Engineer: What is the target?

Analyst: It is a helix-turn-helix transcriptional regulator from Roseibium, possibly just one domain of it, paired here with a 91-residue minibinder.

Engineer: The target sequence is: MNATAEMLTSREQEAFASDTAIMTIDEVLADTKLGKTTVYELMATGTFPKSFKLVGKKMVWLRSEIEHWKRWRIEVSKGDERWHPPAE

The starting binder is: SVDIERRGYALIARTKELIRETKRLLRRGASAEELEALIEQLEEVFDAIDALIDEADDKPVDDRLVDRLYDNMMILQVAIKSAREAIAAQQ

Computed backbone of the complex, before any changes:
Amino acid sequence: MNATAEMLTSREQEAFASDTAIMTIDEVLADTKLGKTTVYELMATGTFPKSFKLVGKKMVWLRSEIEHWKRWRIEVSKGDERWHPPAE
Amino acid sequence: SVDIERRGYALIARTKELIRETKRLLRRGASAEELEALIEQLEEVFDAIDALIDEADDKPVDDRLVDRLYDNMMILQVAIKSAREAIAAQQ
Repeated sequence: MNATAEMLTSREQEAFASDTAIMTIDEVLADTKLGKTTVYELMATGTFPKSFKLVGKKMVWLRSEIEHWKRWRIEVSKGDERWHPPAE
Repeated sequence: SVDIERRGYALIARTKELIRETKRLLRRGASAEELEALIEQLEEVFDAIDALIDEADDKPVDDRLVDRLYDNMMILQVAIKSAREAIAAQQ
């Protein structure tokens, strides 16, 4: 289908929303209290927000998606639901 | 960088070998000693990939290779978790 590399997705628009919208792995670890190995395990099972590369080759995350994930983790702890990103 | 990309593909190949070995050892009920040795090798490759991505950060490296390297880091952690669970089950 169309290559929309020039169009901003909802996630890319969010990245420009504030100067704290983007989190590095170290910021994610500090914010969630998770270990690095746990984050990679969660990513592998599809139960963690997807990363992207904004500058350079290092993974970053949207703060809003990490916050949303934390709320979803509480709901998952009450049942066996898989994490889903926020609806657009 | 040709050197970084060559090393990246070697680490991907090594990951594939270790994942096959992990599956084999788990299927045959390998000992805790064997599984601990495997985990050490898995962790070594994970750390090597992590360091290589740092080296690649400001250099001309194929983005698809970088994506594969991150995928391999995830796969390695699943393998490590599986091996650790198998060790725990023996205790």

Where is the site?

Analyst: It spans the target's helical residues K36, T37, Y40, E41, M43 and A44, and its loop residues K53, G56, K57, K58 and M59. The binder faces them with helices 2 and 3 and the connecting loop. All structures and binding effects here are computed, not measured, and may be mistaken.

Engineer: Each swap changes the binder and is judged against the incumbent, the best design so far. D63, in helix 3, only grazes target K53. Would a D63Q variant be expected to lose grip?

Analyst: Yes, its predicted grip loosens, and it has no reliable placement on the target. So faint an original contact doesn't explain the loss. The starting design remains the incumbent.

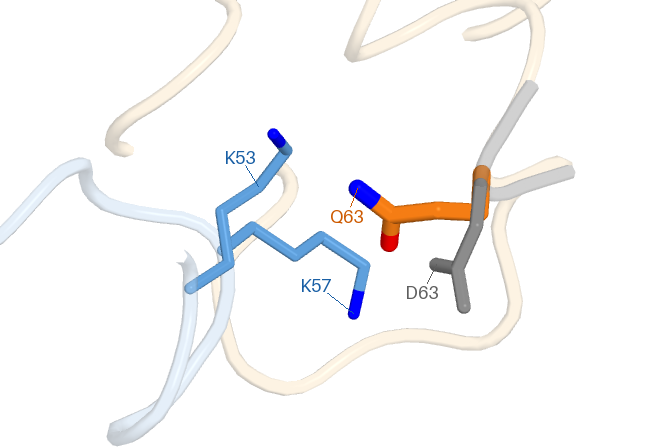
D63Q near target K53 and K57, with the old side chain gray, the new one orange and target residues blue. These views use one predicted model apiece and draw its polar contacts as dashes; the text counts only contacts that most of the models share.

Engineer: Binder D57, in helix 2, hydrogen-bonds to the backbone of target K57. True or false: with D57E, predicted binding falls below the incumbent's.

Analyst: False; it is modelled to bind about as well. Glutamate keeps that bond, adds one from its own backbone to target K57 and rests against G56. The longer acid seems to do much the same job, and it isn't adopted.

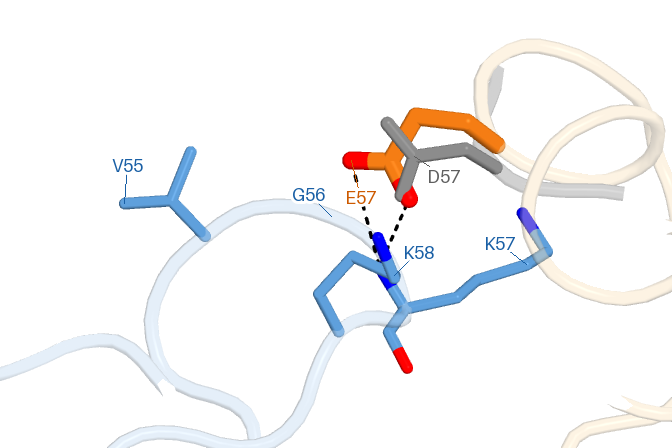
D57E beside target V55, G56, K57 and K58.

Engineer: In helix 3, Y70 hydrogen-bonds to the backbone of target K57 and M59 and leans on M59, while Q77 lies against target T37 and Y40. Does Y70R/Q77A reduce predicted binding?

Analyst: No, it greatly increases it, and this variant becomes the incumbent. R70 keeps the K57 bond and the M59 packing but loses the M59 bond. A77 touches target T37, Y40 and now E41. Binder F46 also reaches T37, and binder D57 replaces D54 as the salt-bridge partner of target K58, while binder A56 and D57 lose their hydrogen bonds to target K57. A smaller residue at 77 may let the helices sit closer, but this pair alone can't assign the credit.

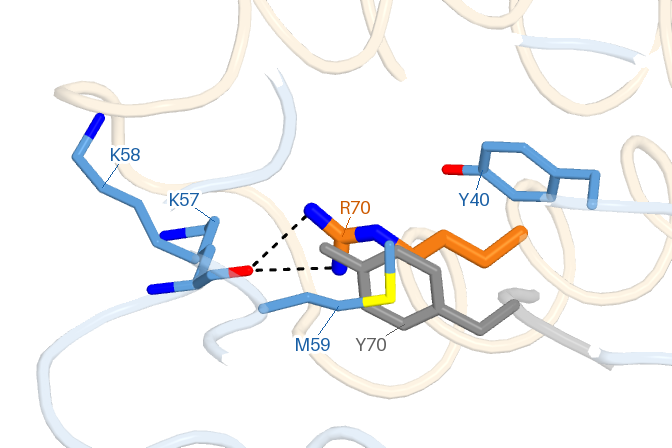
Y70R with target Y40, K57, K58 and M59.

Engineer: D50, in helix 2, forms a salt bridge with target K36. Does the D50E variant retain less predicted affinity than the incumbent?

Analyst: No, it retains about the same. E50 keeps the bridge and the packing against K36, probably because a flexible lysine can meet an acid of either length. The incumbent keeps D50.

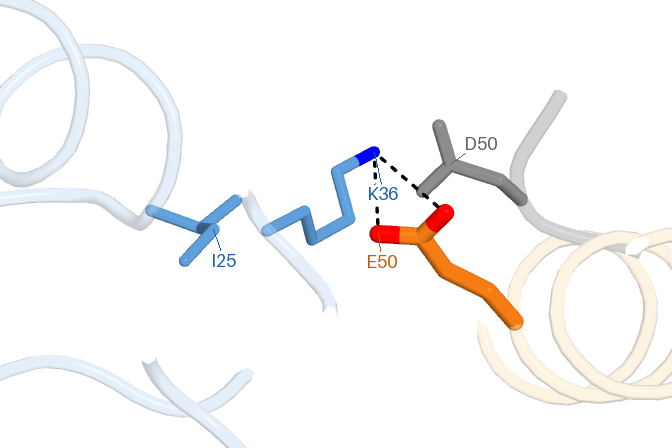
D50E with target I25 and K36.

Engineer: F46, in helix 2, nestles against target K36, T37 and Y40, and M73, in helix 3, also touches Y40. Would an F46Y/M73L variant be expected to lose grip?

Analyst: Yes, its predicted grip loosens sharply, with no dependable docking, so the incumbent stays. Tyrosine adds a hydroxyl and leucine branches where methionine is slender. Either could upset the fit around target Y40, and their effects can't be separated here.

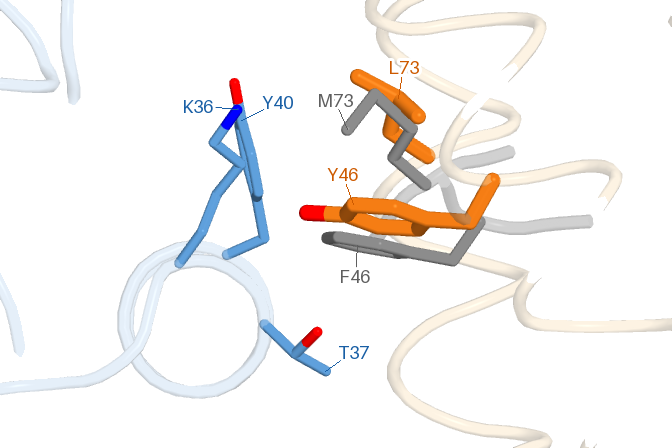
F46Y/M73L with target K36, T37 and Y40.

Engineer: D67, in helix 3, makes a salt bridge with target K53. True or false: with D67Q, the binder is predicted to bind less well.

Analyst: False; predicted binding is about level. Q67 only brushes K53, while binder D57 regains its hydrogen bond to the target K57 backbone. The bridge appears dispensable in this design, perhaps because water competes for such charges. The swap isn't kept.

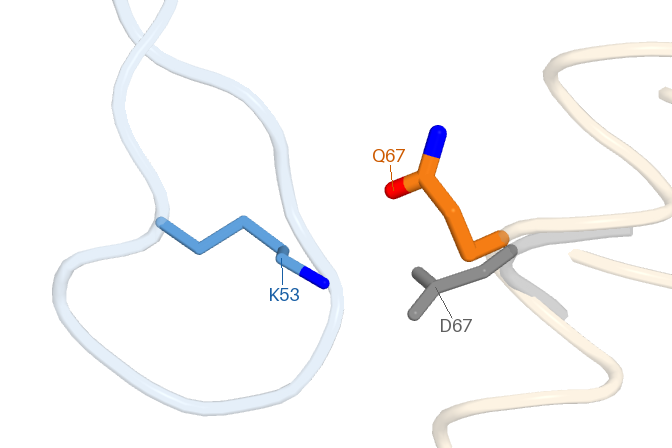
D67Q beside target K53.

Engineer: K59, in the binder's loop, bonds through its backbone to target K57. Does K59Y reduce predicted binding?

Analyst: No, it holds roughly steady. Y59 loses that bond and hardly meets K57, suggesting that neither the bond nor the lysine side chain adds much. The incumbent is unchanged.

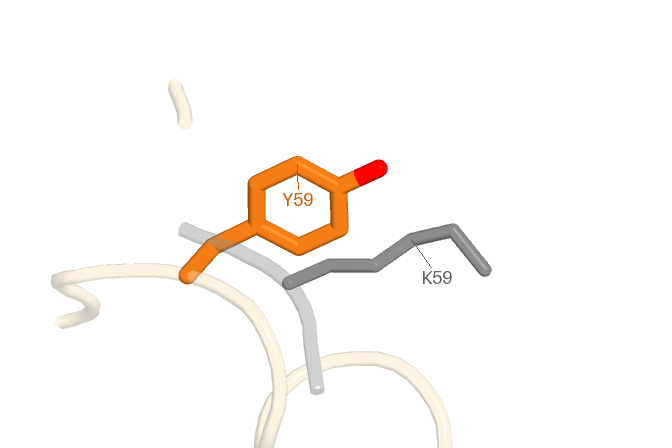
K59Y, with no target residue close enough to be drawn.

Engineer: Return to F46 and its contacts with target K36, T37 and Y40. Does F46K retain less predicted affinity?

Analyst: Yes, far less, and no trustworthy binding position emerges. This single swap shows that position 46 matters. Lysine removes a broad nonpolar ring from beside target Y40 and brings a positive charge near K36, and both probably hurt. F46 stays.

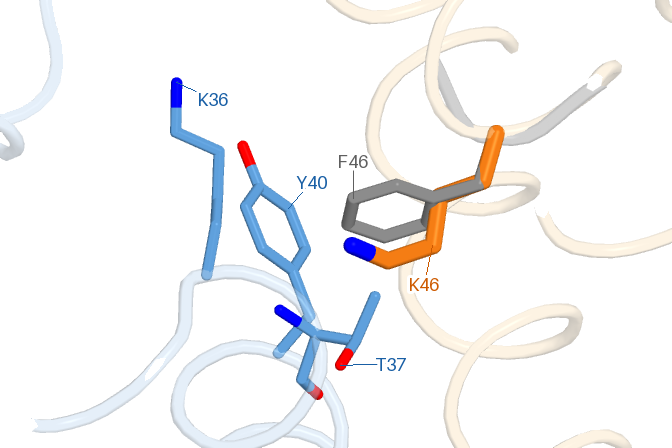
F46K laid onto the earlier design's pose, with target K36, T37 and Y40.

Engineer: F46V/A56S changes that same ring along with A56, a helix 2 residue that just skims target K57. Would this variant be expected to lose grip?

Analyst: Yes, its predicted grip is much looser, so it is dropped. V46 reaches only Y40, losing K36 and T37. S56 gains a backbone hydrogen bond to target K57, and binder D47 bridges to K36, but binder R70 sits near the like-charged target K53. Valine is plausibly too small to cover the patch, though the serine's share isn't isolated.

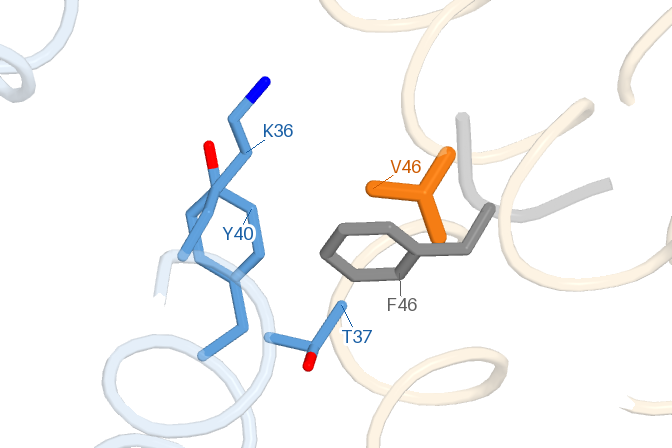
F46V with target K36, T37 and Y40.

Engineer: A77 sits against target T37, Y40 and E41, and A77Q restores the starting residue while keeping R70. True or false: predicted binding falls below the incumbent's.

Analyst: True, it is predicted to bind far less well and finds no convincing pose. So the earlier paired gain depends on alanine, and R70 alone can't deliver it. Glutamine probably crowds the target helix. A77 stays.

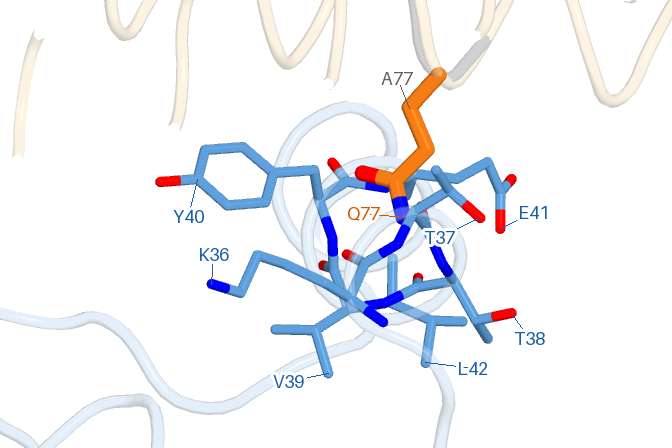
A77Q laid onto the earlier design's pose, with target residues K36 through L42, including T37, Y40 and E41.

Engineer: In this incumbent, binder D57 forms a salt bridge with target K58. Does D57E reduce predicted binding in this setting?

Analyst: No, it holds about level again. E57 keeps the bridge, so either acid seems able to reach the target's loop. D57 remains.

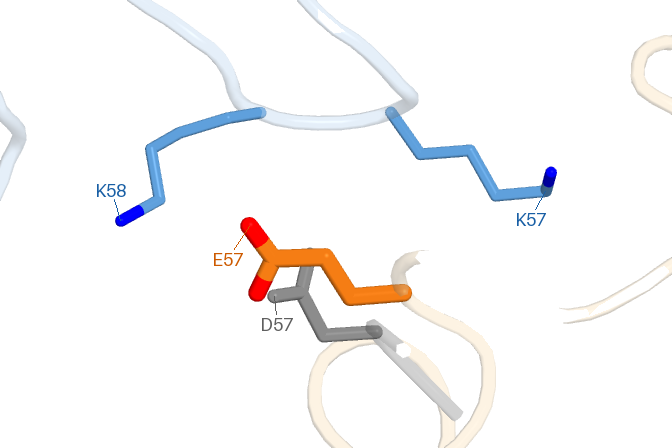
D57E with target K57 and K58.

Engineer: Binder D63 now makes only glancing contact with target K57. Does D63A retain less predicted affinity?

Analyst: No, about the same, and it isn't adopted. A63 has no lasting target contact, and binder D57 gains a backbone bond to target K57. The acid at 63 is apparently unnecessary here, which leaves the D63Q loss in the starting design unexplained.

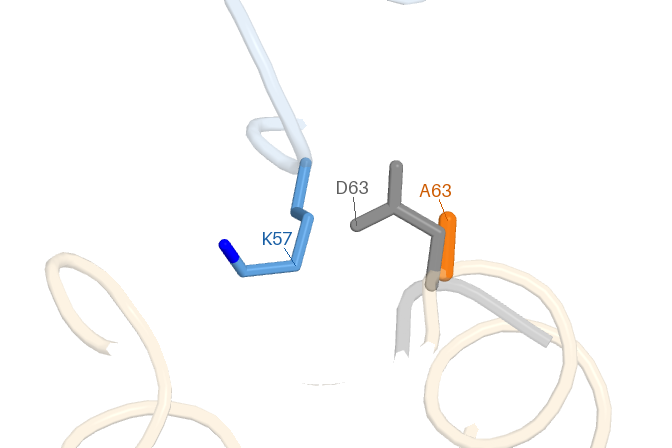
D63A near target K57.

Engineer: R28, in helix 1, has no regular contact with the target. R70 bonds to the target K57 backbone and rests on M59. Would an R28E/R70K variant be expected to lose grip?

Analyst: No, its predicted grip is about the same. E28 also stays clear of the target, and K70 keeps arginine's contacts. Both long, basic side chains can apparently donate the hydrogen bond while lying along M59. Neither swap is carried forward.

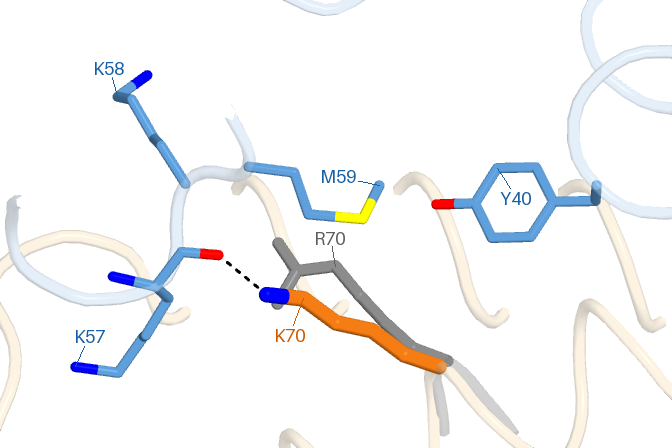
R70K with target Y40, K57, K58 and M59.

Engineer: R70Y replaces that same arginine, at target K57 and M59, with the starting residue while keeping A77. True or false: the binder is predicted to bind less well.

Analyst: False; it is predicted to bind better and becomes the incumbent. Y70 lies against target Y40, K53 and M59 and hydrogen-bonds to the backbone of both K57 and M59. Binder D54 takes back the bridge to target K58, and binder A56 and D57 bond to target K57 again. The ring likely fills this space better than arginine or lysine, without adding positive charge beside a lysine-rich loop.

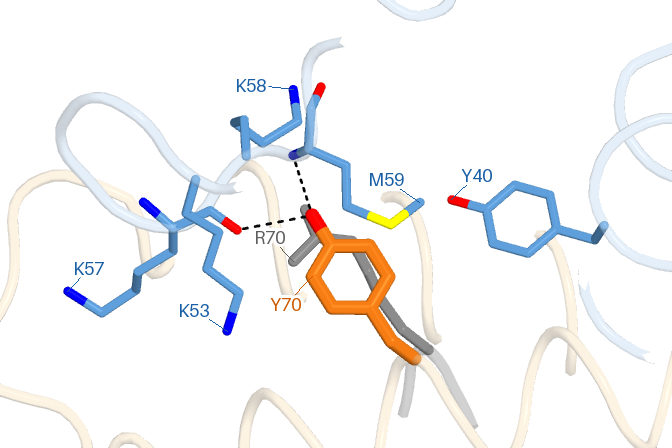
R70Y with target Y40, K53, K57, K58 and M59.

Engineer: A56 now touches target K57 and bonds to it through its backbone, while K81, in helix 3, forms a salt bridge with target E41. Does A56Q/K81Q reduce predicted binding?

Analyst: Yes, it reduces it, so the incumbent stands. Q56 scarcely reaches K57, and Q81 touches E41 without the charge pairing. Binder V61 and D63 pick up interactions with target K57, but binder D57 loses its bond there and M74 leaves target M43. Either the lost bridge or the rearranged loop contacts could be responsible.

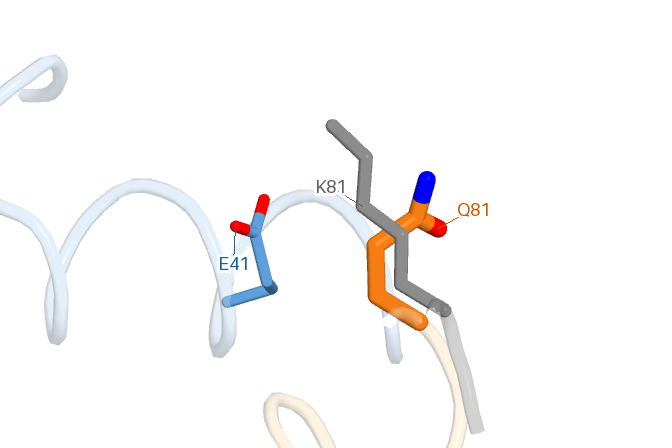
K81Q beside target E41.

Engineer: A77 still meets target T37, Y40 and E41. Does A77L retain less predicted affinity than the incumbent?

Analyst: Yes, far less, with no reliable docked arrangement, so A77 stays. Polar glutamine and nonpolar leucine both fare much worse than alanine, which points to size as the problem.

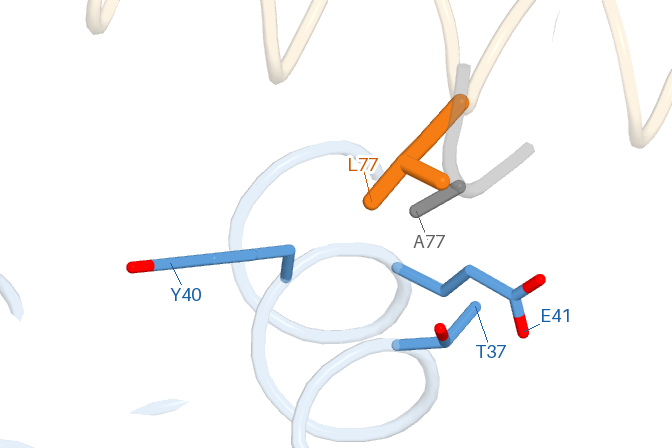
A77L with target T37, Y40 and E41.

Engineer: Which design comes out best overall?

Analyst: The one with Q77A as its only net change, since position 70 returns to tyrosine. It is predicted to bind far better than the start, with a confidently modelled interface.

Its sequence is: SVDIERRGYALIARTKELIRETKRLLRRGASAEELEALIEQLEEVFDAIDALIDEADDKPVDDRLVDRLYDNMMILAVAIKSAREAIAAQQ

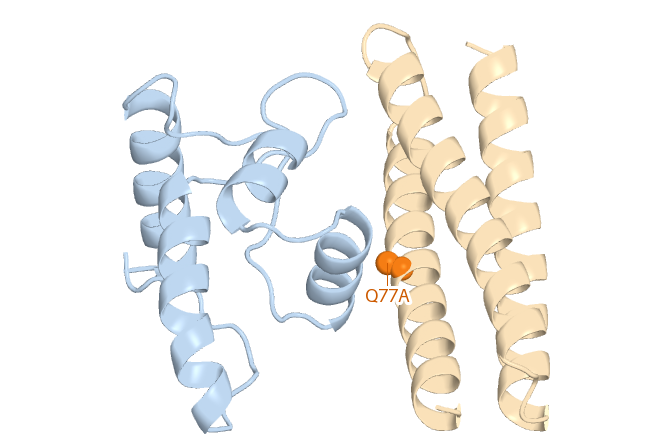
The whole final complex, with the target pale blue, the binder pale orange and the side chain that differs from the start as orange spheres.

Engineer: What does this target want from a binder?

Analyst: The predictions favor a close fit against the target helix carrying T37 and Y40, with a small alanine at binder position 77 and a broad, nonpolar phenylalanine at 46. At 70, they prefer tyrosine to a basic residue, probably because it combines packing with hydrogen bonds to the target loop's backbone.

Binder M73 and M74 supply further packing, and A56 and K81 are worth keeping, though none of these is tested alone. Acids face the target's lysines, with more latitude: either length serves at 50 and 57, and the charge at 67 can go, at least alongside R70. The predictions argue against bulk at 77 and lysine at 46, and suggest caution with other replacements for that ring or with glutamine at 63.